The target is a LuxR family transcriptional regulator from Rhodobacterales, or possibly one domain of it.

Target sequence: MAGQAEIQNKLAALMALAPMGFAMALHVRFTTPTFLFQTYDRKWLDVYTKRGYVMSDPAVHWGFENRGVRTWTELAYMDTAGVFKAAAEHNLNYGLICALGNDTSPSFCACACDKREFTQEETDEIMGHLNDIHALTDNLQSLSPETAAALKEMSVLYTHPSDS

Starting nanobody, numbered sequentially along the chain: QVQLVESVGGLVQPGDSLRLSCAASGPDFSIYNMAWFRQVPGKEREFVSHINALGRTKYADSVEGRFTISRDSAKRTVYLQMNTLAPEDTAAYYCAASRAGLYFATEEEDFDSWGQGTLVTVSS

Here is the predicted structure of the unmutated complex.
Amino acid sequence: MAGQAEIQNKLAALMALAPMGFAMALHVRFTTPTFLFQTYDRKWLDVYTKRGYVMSDPAVHWGFENRGVRTWTELAYMDTAGVFKAAAEHNLNYGLICALGNDTSPSFCACACDKREFTQEETDEIMGHLNDIHALTDNLQSLSPETAAALKEMSVLYTHPSDS
Amino acid sequence: QVQLVESVGGLVQPGDSLRLSCAASGPDFSIYNMAWFRQVPGKEREFVSHINALGRTKYADSVEGRFTISRDSAKRTVYLQMNTLAPEDTAAYYCAASRAGLYFATEEEDFDSWGQGTLVTVSS
């Protein structure tokens, strides 16, 4: 049964594999994900948003167009805006983009690490967690109202400090 | 609005341990980011520790290795285990919460809800 705790546990397992965080876009319709989970440092998320990097991020572009896995190193030749260089200033030194699903409802996840490239075992585990979360969230009507509300709240991104 | 209540602090000796707890009332505890800050009178509040909804933790350099933050969703409680206490740890300790989001937040301005504070005194 797909509940909030099961989904949160798989997100937590992914956090253990990607110590500098991840950004997971689930069930993307056109350019809009149904859920967007972002666990990066807030300072990096603020820079990313302010500079509009979503429009020029090679990992995001690859995740929209492809399925499978690529390292950020393999995609660096496409990085004309310097997104990966900027990420490295925030200790996001290595990363993956993982993508799966069909063309009408794809999901993808960018994962970051500070110390080294991800191993094949880590990559396989990350893909497994993405696949499980993708499947658990594939049918919104099968989620309880409480679970759907919690996922929506967790996917809300605060891009600025509170003014109040 | 979430309400936060810290446990009673205490007077301890250098080298002692103390565990603080912070009870949260209100819905949605499982998706809140929780933190501890501390304040010496006359100084600004400083970050001590953070735990997000997924259990990812972060510590100020001054307490890393000595302090541990944890959470218990069933009890709607966050804990700060403080080991190897020293006189410089003397402060009012505040529990803080921010609404959902899975990113790290370590600045005072990132937190919406605060406890009343509890005094921890480590004798000199």
């Amino acid at each position: 049964m797909a509940g909030q705790a099961e989904i949160q546990n798989k997100l937590a397992a992914l956090m253990a594999l990607a110590p500098m965080g991840f950004a997971m876009a689930l069930h993307v319709r056109f350019t809009t994900p149904t859920f967007l989970f972002q666990t990066y440092d807030r300072k990096w998320l603020d820079v990313y948003t302010k500079r509009g990097y979503v429009m020029s991020d090679p990992a995001v572009h690859w995740g929209f167009e492809n399925r499978g896995v690529r390292t950020w190193t393999e995609l660096a030749y496409m990085d004309t805006a310097g997104v990966f260089k900027a990420a490295a200033e925030h200790n996001l030194n290595y990363g993956l983009i993982c993508a799966l699903g069909n063309d009408t409802s794809p999901s993808f996840c960018a994962c970051a690490c500070d110390k080294r490239e991800f191993t094949q075992e880590e990559t396989d585990e990350i893909m497994g967690h993405l696949n499980d979360i993708h499947a658990l969230t594939d049918n919104l009507q099968s989620l309880s109202p409480e679970t759907a509300a919690a996922l929506k709240e967790m996917s809300v991104l605060y891009t600025h400090p509170s003014d109040s | 609005q979430v309400q936060l209540v810290e446990s009673v602090g205490g007077l301890v000796q250098p080298g002692d341990s103390l565990r603080l707890s912070c009870a949260a009332s209100g819905p949605d505890f499982s998706i809140y980011n929780m933190a501890w800050f501390r304040q010496v009178p006359g100084k600004e509040r400083e970050f001590v520790s953070h735990i997000n909804a997924l259990g990812r933790t972060k510590y100020a350099d001054s307490v890393e290795g000595r302090f541990t933050i944890s959470r218990d969703s069933a009890k709607r409680t966050v804990y700060l285990q403080m080991n190897t206490l020293a006189p410089e740890d003397t402060a009012a300790y505040y529990c803080a919460a921010s609404r959902a989001g899975l990113y790290f937040a370590t600045e005072e301005e990132d937190f919406d809800s605060w406890g009343q504070g509890t005094l921890v005194t480590v004798s000199s």

All structures and binding changes described here are computational predictions, not experimental observations.

## Design 1: F104Y and D110A

In the F104Y/D110A variant, the predicted interaction with the target is greatly weakened. In the starting binder's CDR3 loop, Phe104 only grazes target Tyr40 and Arg42, while Asp110 forms a salt bridge with Arg42. The variant has no reliable pose, so the lost charge, the added hydroxyl or both could be responsible. The starting nanobody remains the current lead.

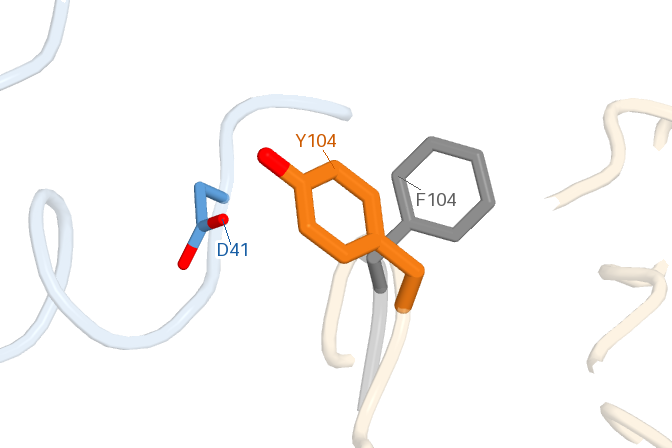
F104Y overlaid on the earlier pose, with the old side chain in gray, the new one in orange and target Asp41 in blue. Only one of the repeated predictions is pictured each time, with dashes for its possible hydrogen bonds; the text goes by what most predictions agree on, which may be fewer bonds.

## Design 2: F104L and E109W

F104L with E109W leaves the binder's modelled hold on the target tighter, and this design becomes the current lead. Leu104 makes backbone-to-backbone hydrogen bonds with target Tyr40 and Arg42, perhaps because a smaller side chain lets the loop settle closer. Trp109 rests against target Pro161, whereas the glutamate had no lasting partner.

Elsewhere, binder Leu54, Arg56 and Ala100 pick up target Phe22, Met20 and Val156, respectively, while binder Glu107 loses its salt bridge to target Lys43. Neither swap can be credited alone.

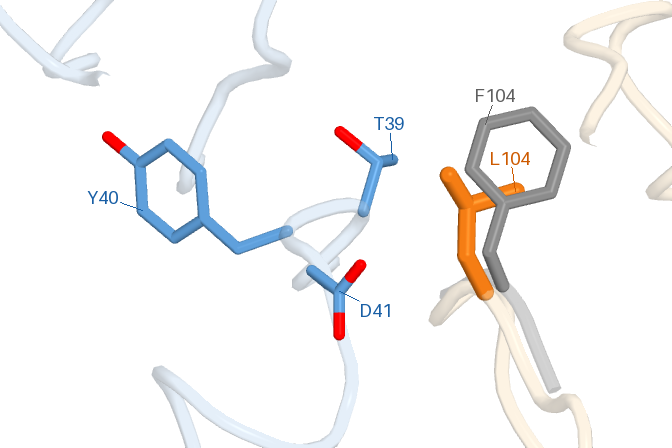
F104L beside target Thr39, Tyr40 and Asp41.

## Design 3: G101T

The binder bearing G101T is predicted to engage the target less tightly than the current lead does. Gly101, in CDR3, hydrogen-bonds through its backbone to the backbone of target Glu153. Threonine trades that bond for contact with target Val156, while binder Ala100 loses Val156 and binder Ala53 loses its bond to target Gln8. A side chain here probably disturbs the loop's fit, and glycine stays.

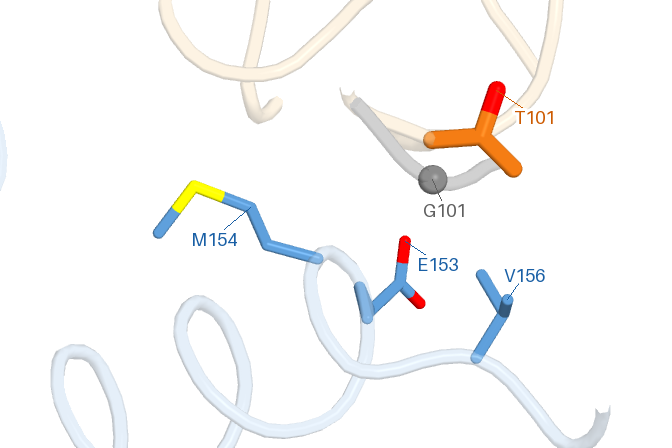
G101T with target Glu153, Met154 and Val156.

## Design 4: A100L and L102I

Here A100L and L102I are examined, and computed binding is sharply diminished. In the current lead, Ala100 touches target Val156, and Leu102 nestles among target Phe37, Thr39 and Met154. The variant cannot be placed with confidence. Extra bulk at 100 or branching nearer the backbone at 102 might spoil a close fit. Neither swap is kept.

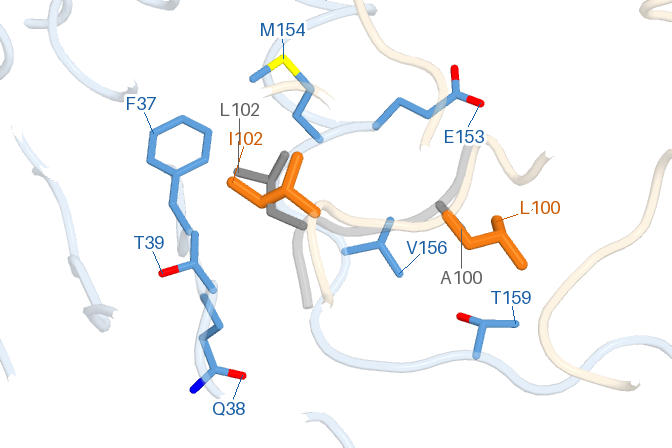
A100L and L102I near target Phe37, Thr39, Met154 and Val156.

## Design 5: Y32R and A100R

For mutant Y32R/A100R, predicted target binding is enhanced, and both swaps enter the current lead. Arg100 keeps alanine's contact with target Val156 and also lies against target Glu153, forming a salt bridge. Binder Trp109 gains contacts with target Arg42 and Tyr158. Position 32, in CDR1, has no stable target partner before or after. The new charge pair is a plausible explanation, but an indirect effect of Arg32 cannot be excluded.

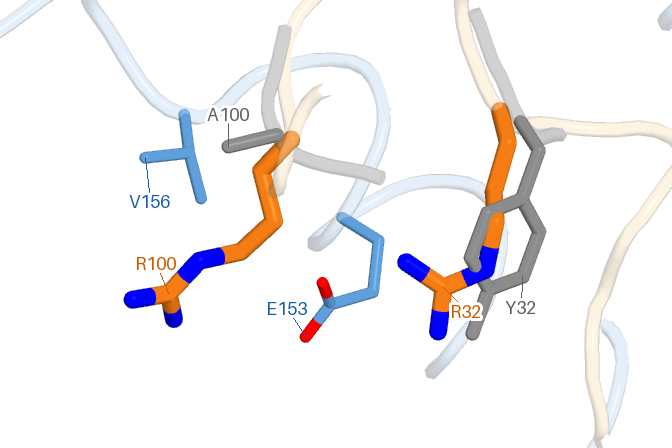
A100R and Y32R, with target Glu153 and Val156.

## Design 6: R56N and Y103W

Summed up briefly, the prediction for R56N with Y103W is much worse. In the current lead, Arg56 of CDR2 lies along target Met15 and Met20 and hydrogen-bonds to the backbone of Met20 and Thr39. Binder Tyr103 pairs its backbone with that of target Gln38 and leans on target Arg42, Leu45 and Tyr158. Asparagine may be too short or tryptophan too large, but there is no dependable pose to show which. Both swaps are dropped.

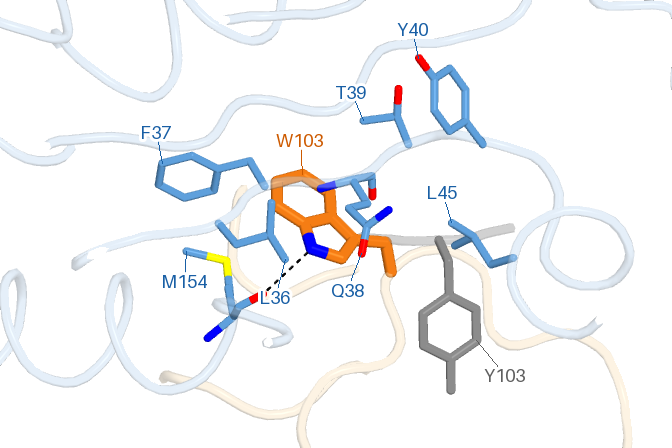
Y103W among target Phe37, Gln38, Tyr40 and Leu45.

## Design 7: L102Y and T106D

In the L102Y/T106D variant, the modelled interaction is greatly weakened, so the current lead stands. Tyr102 keeps leucine's partners, reaches target Leu11 and hydrogen-bonds to target Gln8. Binder position 106 stays peripheral, skimming target Lys43 and now Arg42. Although binder Leu54 gains contact with Gln8, binder Ile31 loses target Ala150 and Glu153, and binder Arg100 loses target Val156. The larger ring may push neighboring parts of the binder away, so new contacts at one site need not mean a better interface.

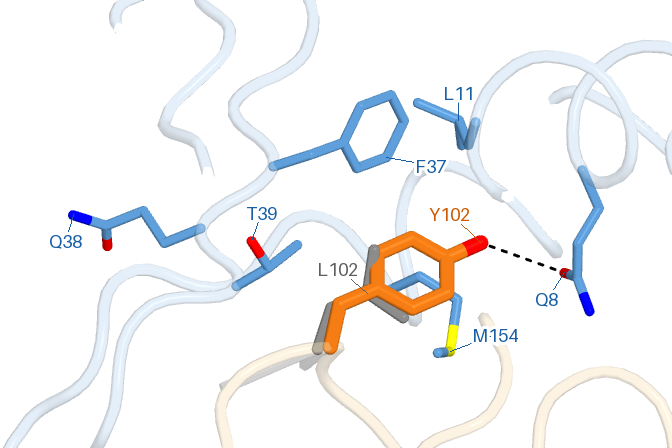
L102Y with target Gln8, Leu11, Phe37, Thr39 and Met154.

## Design 8: L104I

L104I leaves the binder's predicted hold tighter and is carried into the current lead. Ile104 keeps the backbone bonds to target Tyr40 and Arg42 and adds packing against target Tyr40 and Asp41. Binder Arg56 also gains a salt bridge to Asp41, though binder Arg100 and Tyr103 let go of target Val156 and Tyr158, respectively. Leucine and isoleucine are isomers, so this single swap points to shape: branching close to the backbone seems to suit this target loop.

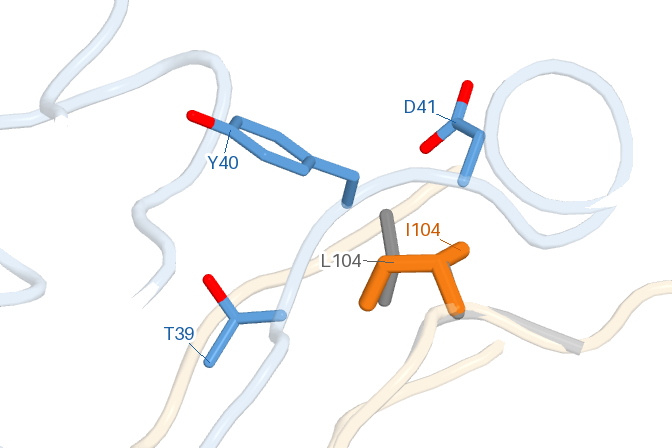
L104I beside target Thr39, Tyr40 and Asp41.

## Design 9: A53F and I104F

The binder bearing A53F and I104F is expected to engage the target far less tightly than the current lead, and is set aside. Ala53, in CDR2, sits close enough for its backbone to bond with target Gln8, so a ring there may not fit. Phenylalanine at 104 made only glancing contact in the starting binder, where isoleucine now fits against target Tyr40 and Asp41. With no trustworthy pose, both explanations remain inferences.

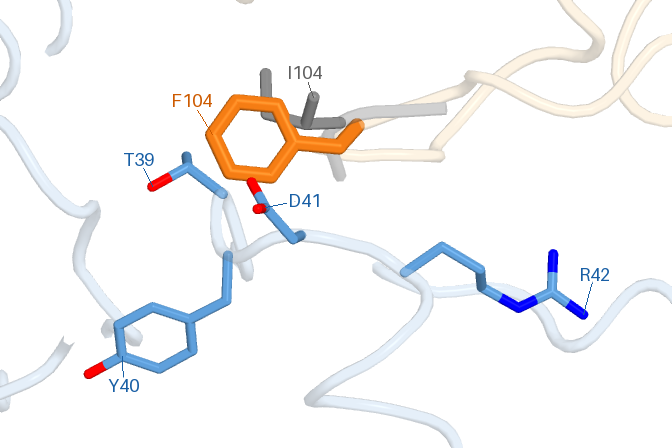
I104F overlaid on the earlier pose, with target Thr39, Tyr40, Asp41 and Arg42.

## Design 10: L54P and L102M

When L54P and L102M are examined together, computed binding is strongly diminished. Binder Leu54 covers a hydrophobic patch of target Leu11, Ala12, Met15 and Phe22, of which proline reaches only Leu11 and Met15. Met102 keeps target Phe37 and Met154 but exchanges Thr39 for Leu11. Target Gln8 gains a hydrogen bond from binder Ser30 and loses the one from binder Ala53. Thinner packing and a proline-constrained CDR2 could both contribute, as could the methionine. Both leucines stay.

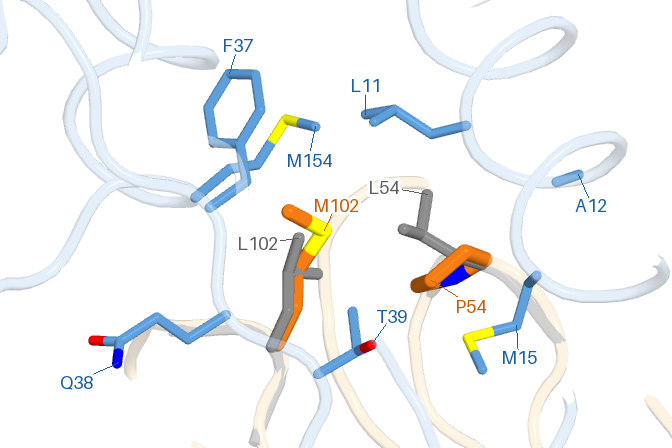
L54P and L102M with target Leu11, Ala12, Met15, Phe37, Thr39 and Met154.

## Design 11: N52F and R56G

For mutant N52F/R56G, predicted binding is greatly diminished, and neither swap is kept. Glycine gives up everything Arg56 supplies: packing with target Met15 and Met20, hydrogen bonds to the target backbone at Pro19, Met20 and Thr39, and the Asp41 salt bridge. Phe52 loses even asparagine's light touch on Met15 and Thr39.

The binder also shifts, and its Ile31, Leu54 and Lys58 part from target Ala150, Phe22 and Asp41, respectively. This suggests that Arg56 is an anchor, although the new ring at 52 may share the blame.

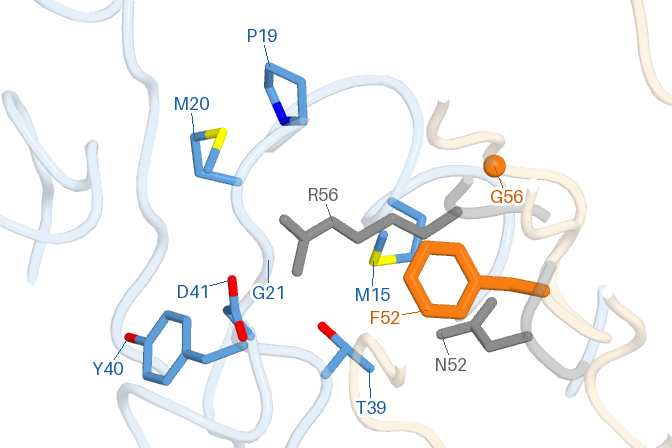
R56G and N52F with target Met15, Pro19, Met20, Thr39 and Asp41.

## Design 12: A53S

In a word, the prediction for A53S is worse. The backbone hydrogen bond from binder Ala53 to target Gln8 fades to a faint contact, and binder Arg100 regaining target Val156 does not make up for it. Serine adds only a hydroxyl, but that may be enough to nudge the backbone out of position. Alanine stays.

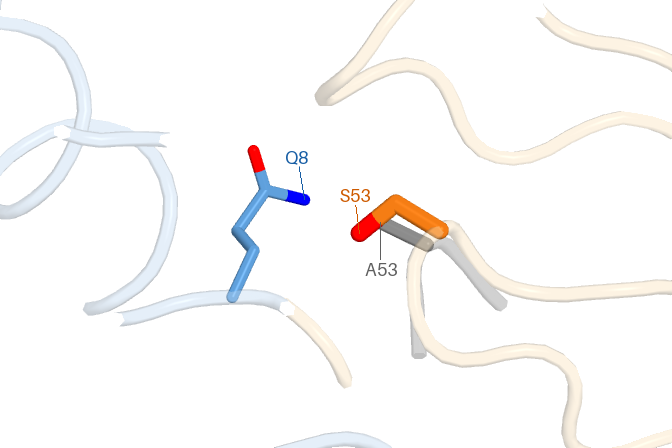
A53S beside target Gln8.

## Design 13: Y103F and W109D

In the Y103F/W109D variant, the modelled interaction is roughly preserved, and the current lead is unchanged. Phe103 keeps the backbone bond to target Gln38 and the packing with target Arg42 and Leu45, so the tyrosine hydroxyl looks dispensable. Asp109 loses tryptophan's contacts with target Arg42 and Pro161. Either those contacts matter little or the two swaps offset each other.

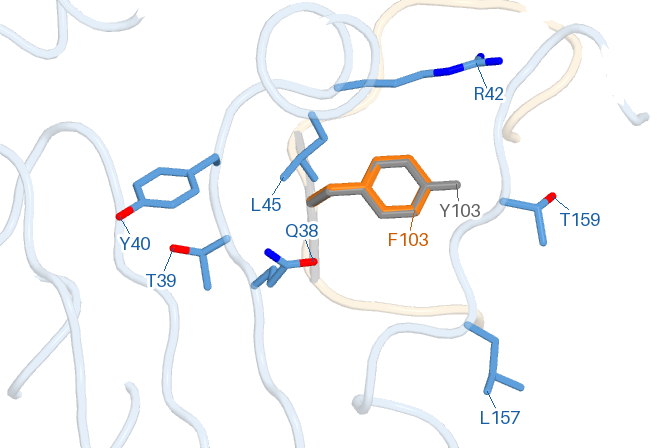
Y103F with target Gln38, Arg42 and Leu45.

## Design 14: R100P and Y103N

R100P with Y103N leaves the predicted hold far looser, and the pair is dropped. In the current lead, Arg100 now only brushes target Glu153. Proline sits against that residue, but neighboring binder Gly101 loses its backbone bond to it. Asn103 retains the bond to target Gln38 and contact with target Leu45, yet no longer covers target Arg42. A stiffened loop and a missing aromatic ring are both plausible costs.

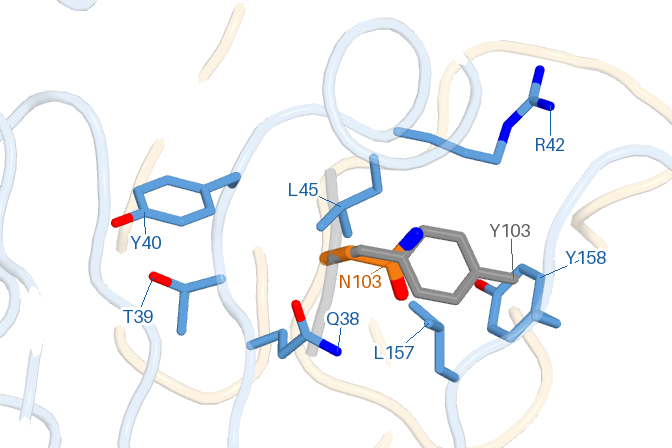
Y103N with target Gln38, Arg42, Leu45 and Tyr158.

## Design 15: L54Y

The binder bearing L54Y is computed to engage the target far less tightly than the current lead does. No convincing pose emerges, and here a single swap is responsible. The patch formed by target Leu11, Ala12, Met15 and Phe22 accommodates leucine, but probably has no room for a long, rigid ring with a polar tip. Leu54 stays.

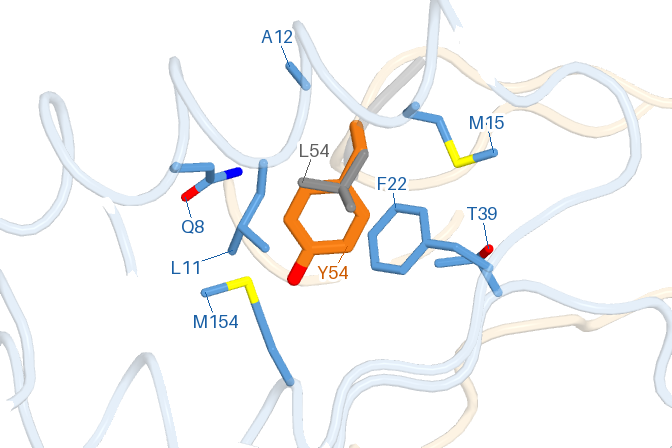
L54Y overlaid on the earlier pose, with target Leu11, Ala12, Met15 and Phe22.

## Design 16: G101R

Here G101R is examined, and predicted binding is diminished. Glycine's backbone bond to target Glu153 gives way to marginal contacts along target Glu153 to Val156, with no salt bridge despite the nearby acid. Binder Leu54 gains target Gln8, while binder Ile104 loses its packing with target Tyr40. As with threonine, adding a side chain seems to prevent the close backbone approach, so glycine is retained.

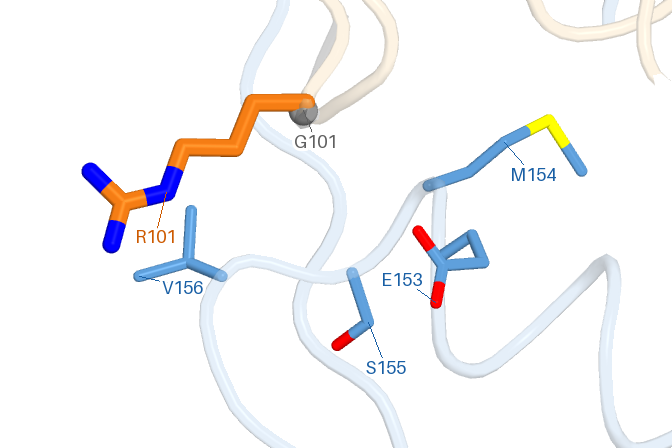
G101R along target Glu153, Met154, Ser155 and Val156.

## Design 17: Y103L and I104Y

For mutant Y103L/I104Y, expected binding is severely diminished, and the current lead stands. Binder Tyr103 and Ile104 together pair with the target backbone at Gln38, Tyr40 and Arg42. The variant's placement is too uncertain to read contacts from. Removing the ring at 103 or adding one at 104 could upset that pairing.

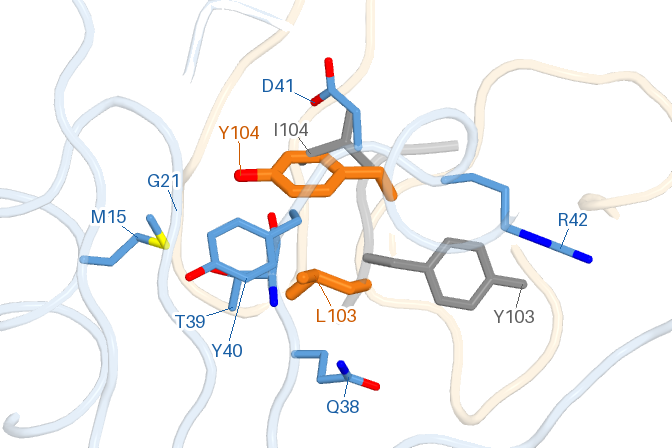
Y103L and I104Y near target Gln38, Tyr40, Asp41 and Arg42.

## Design 18: N52T and I104V

In a word, the computed outcome of N52T with I104V is worse, and neither swap is kept. Val104 preserves the backbone bonds but loses the packing with target Tyr40 and Asp41, and binder Arg56 loses its salt bridge to Asp41. Thr52 drops asparagine's faint contacts. Binder Arg100 and Tyr103 recover target Val156 and Tyr158, evidently without compensating. Valine may be one carbon too short, though its effect is not isolated.

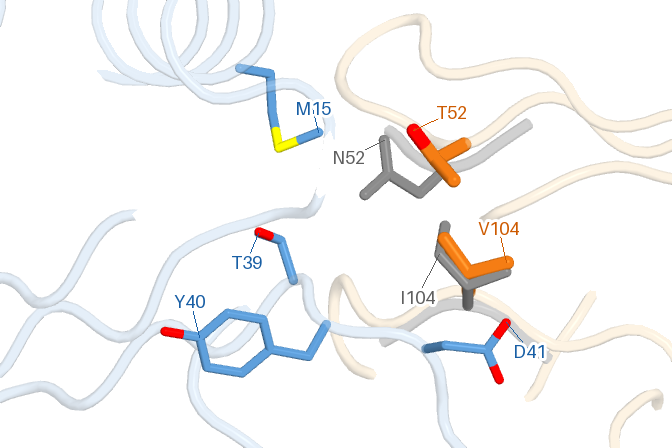
I104V and N52T with target Met15, Thr39, Tyr40 and Asp41.

## The final design

Design 8 is the best overall and is predicted to bind far better than the starting nanobody. It carries Y32R, A100R, F104I (by way of leucine) and E109W.

Final sequence: QVQLVESVGGLVQPGDSLRLSCAASGPDFSIRNMAWFRQVPGKEREFVSHINALGRTKYADSVEGRFTISRDSAKRTVYLQMNTLAPEDTAAYYCAASRRGLYIATEEWDFDSWGQGTLVTVSS

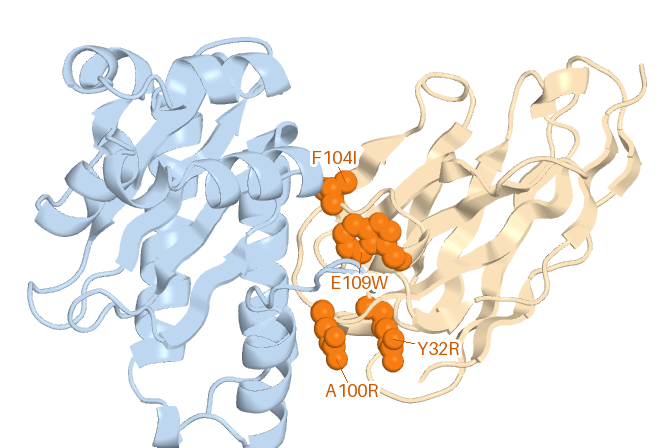
The final complex, with the target in pale blue, the binder in pale orange and the side chains that differ from the start as orange spheres.

## What this target wants

The predictions favor a CDR3 that lays its backbone against the target's, at Glu153 and along Gln38 to Arg42. That calls for glycine at binder position 101, leucine at 102 among target Phe37, Thr39 and Met154, tyrosine or phenylalanine at 103 over target Arg42 and Leu45, and isoleucine at 104 against target Tyr40 and Asp41.

In CDR2, they favor alanine at 53 beside target Gln8, leucine at 54 on the hydrophobic patch, and arginine at 56 to reach both the target backbone and Asp41. Binder Ser30 and Ile31 add contacts with target helices, while binder Lys58 and Asp110 pair with target Asp41 and Arg42. The individual value of binder Arg32, Arg100 and Trp109 is less certain.

Single swaps argue against threonine or arginine at 101, serine at 53 and tyrosine at 54. Paired swaps caution, less directly, against rings at 53, 102 or 104, proline at 54 or 100, enlarging or removing the ring at 103, shortening Arg56 and removing the charge of Asp110.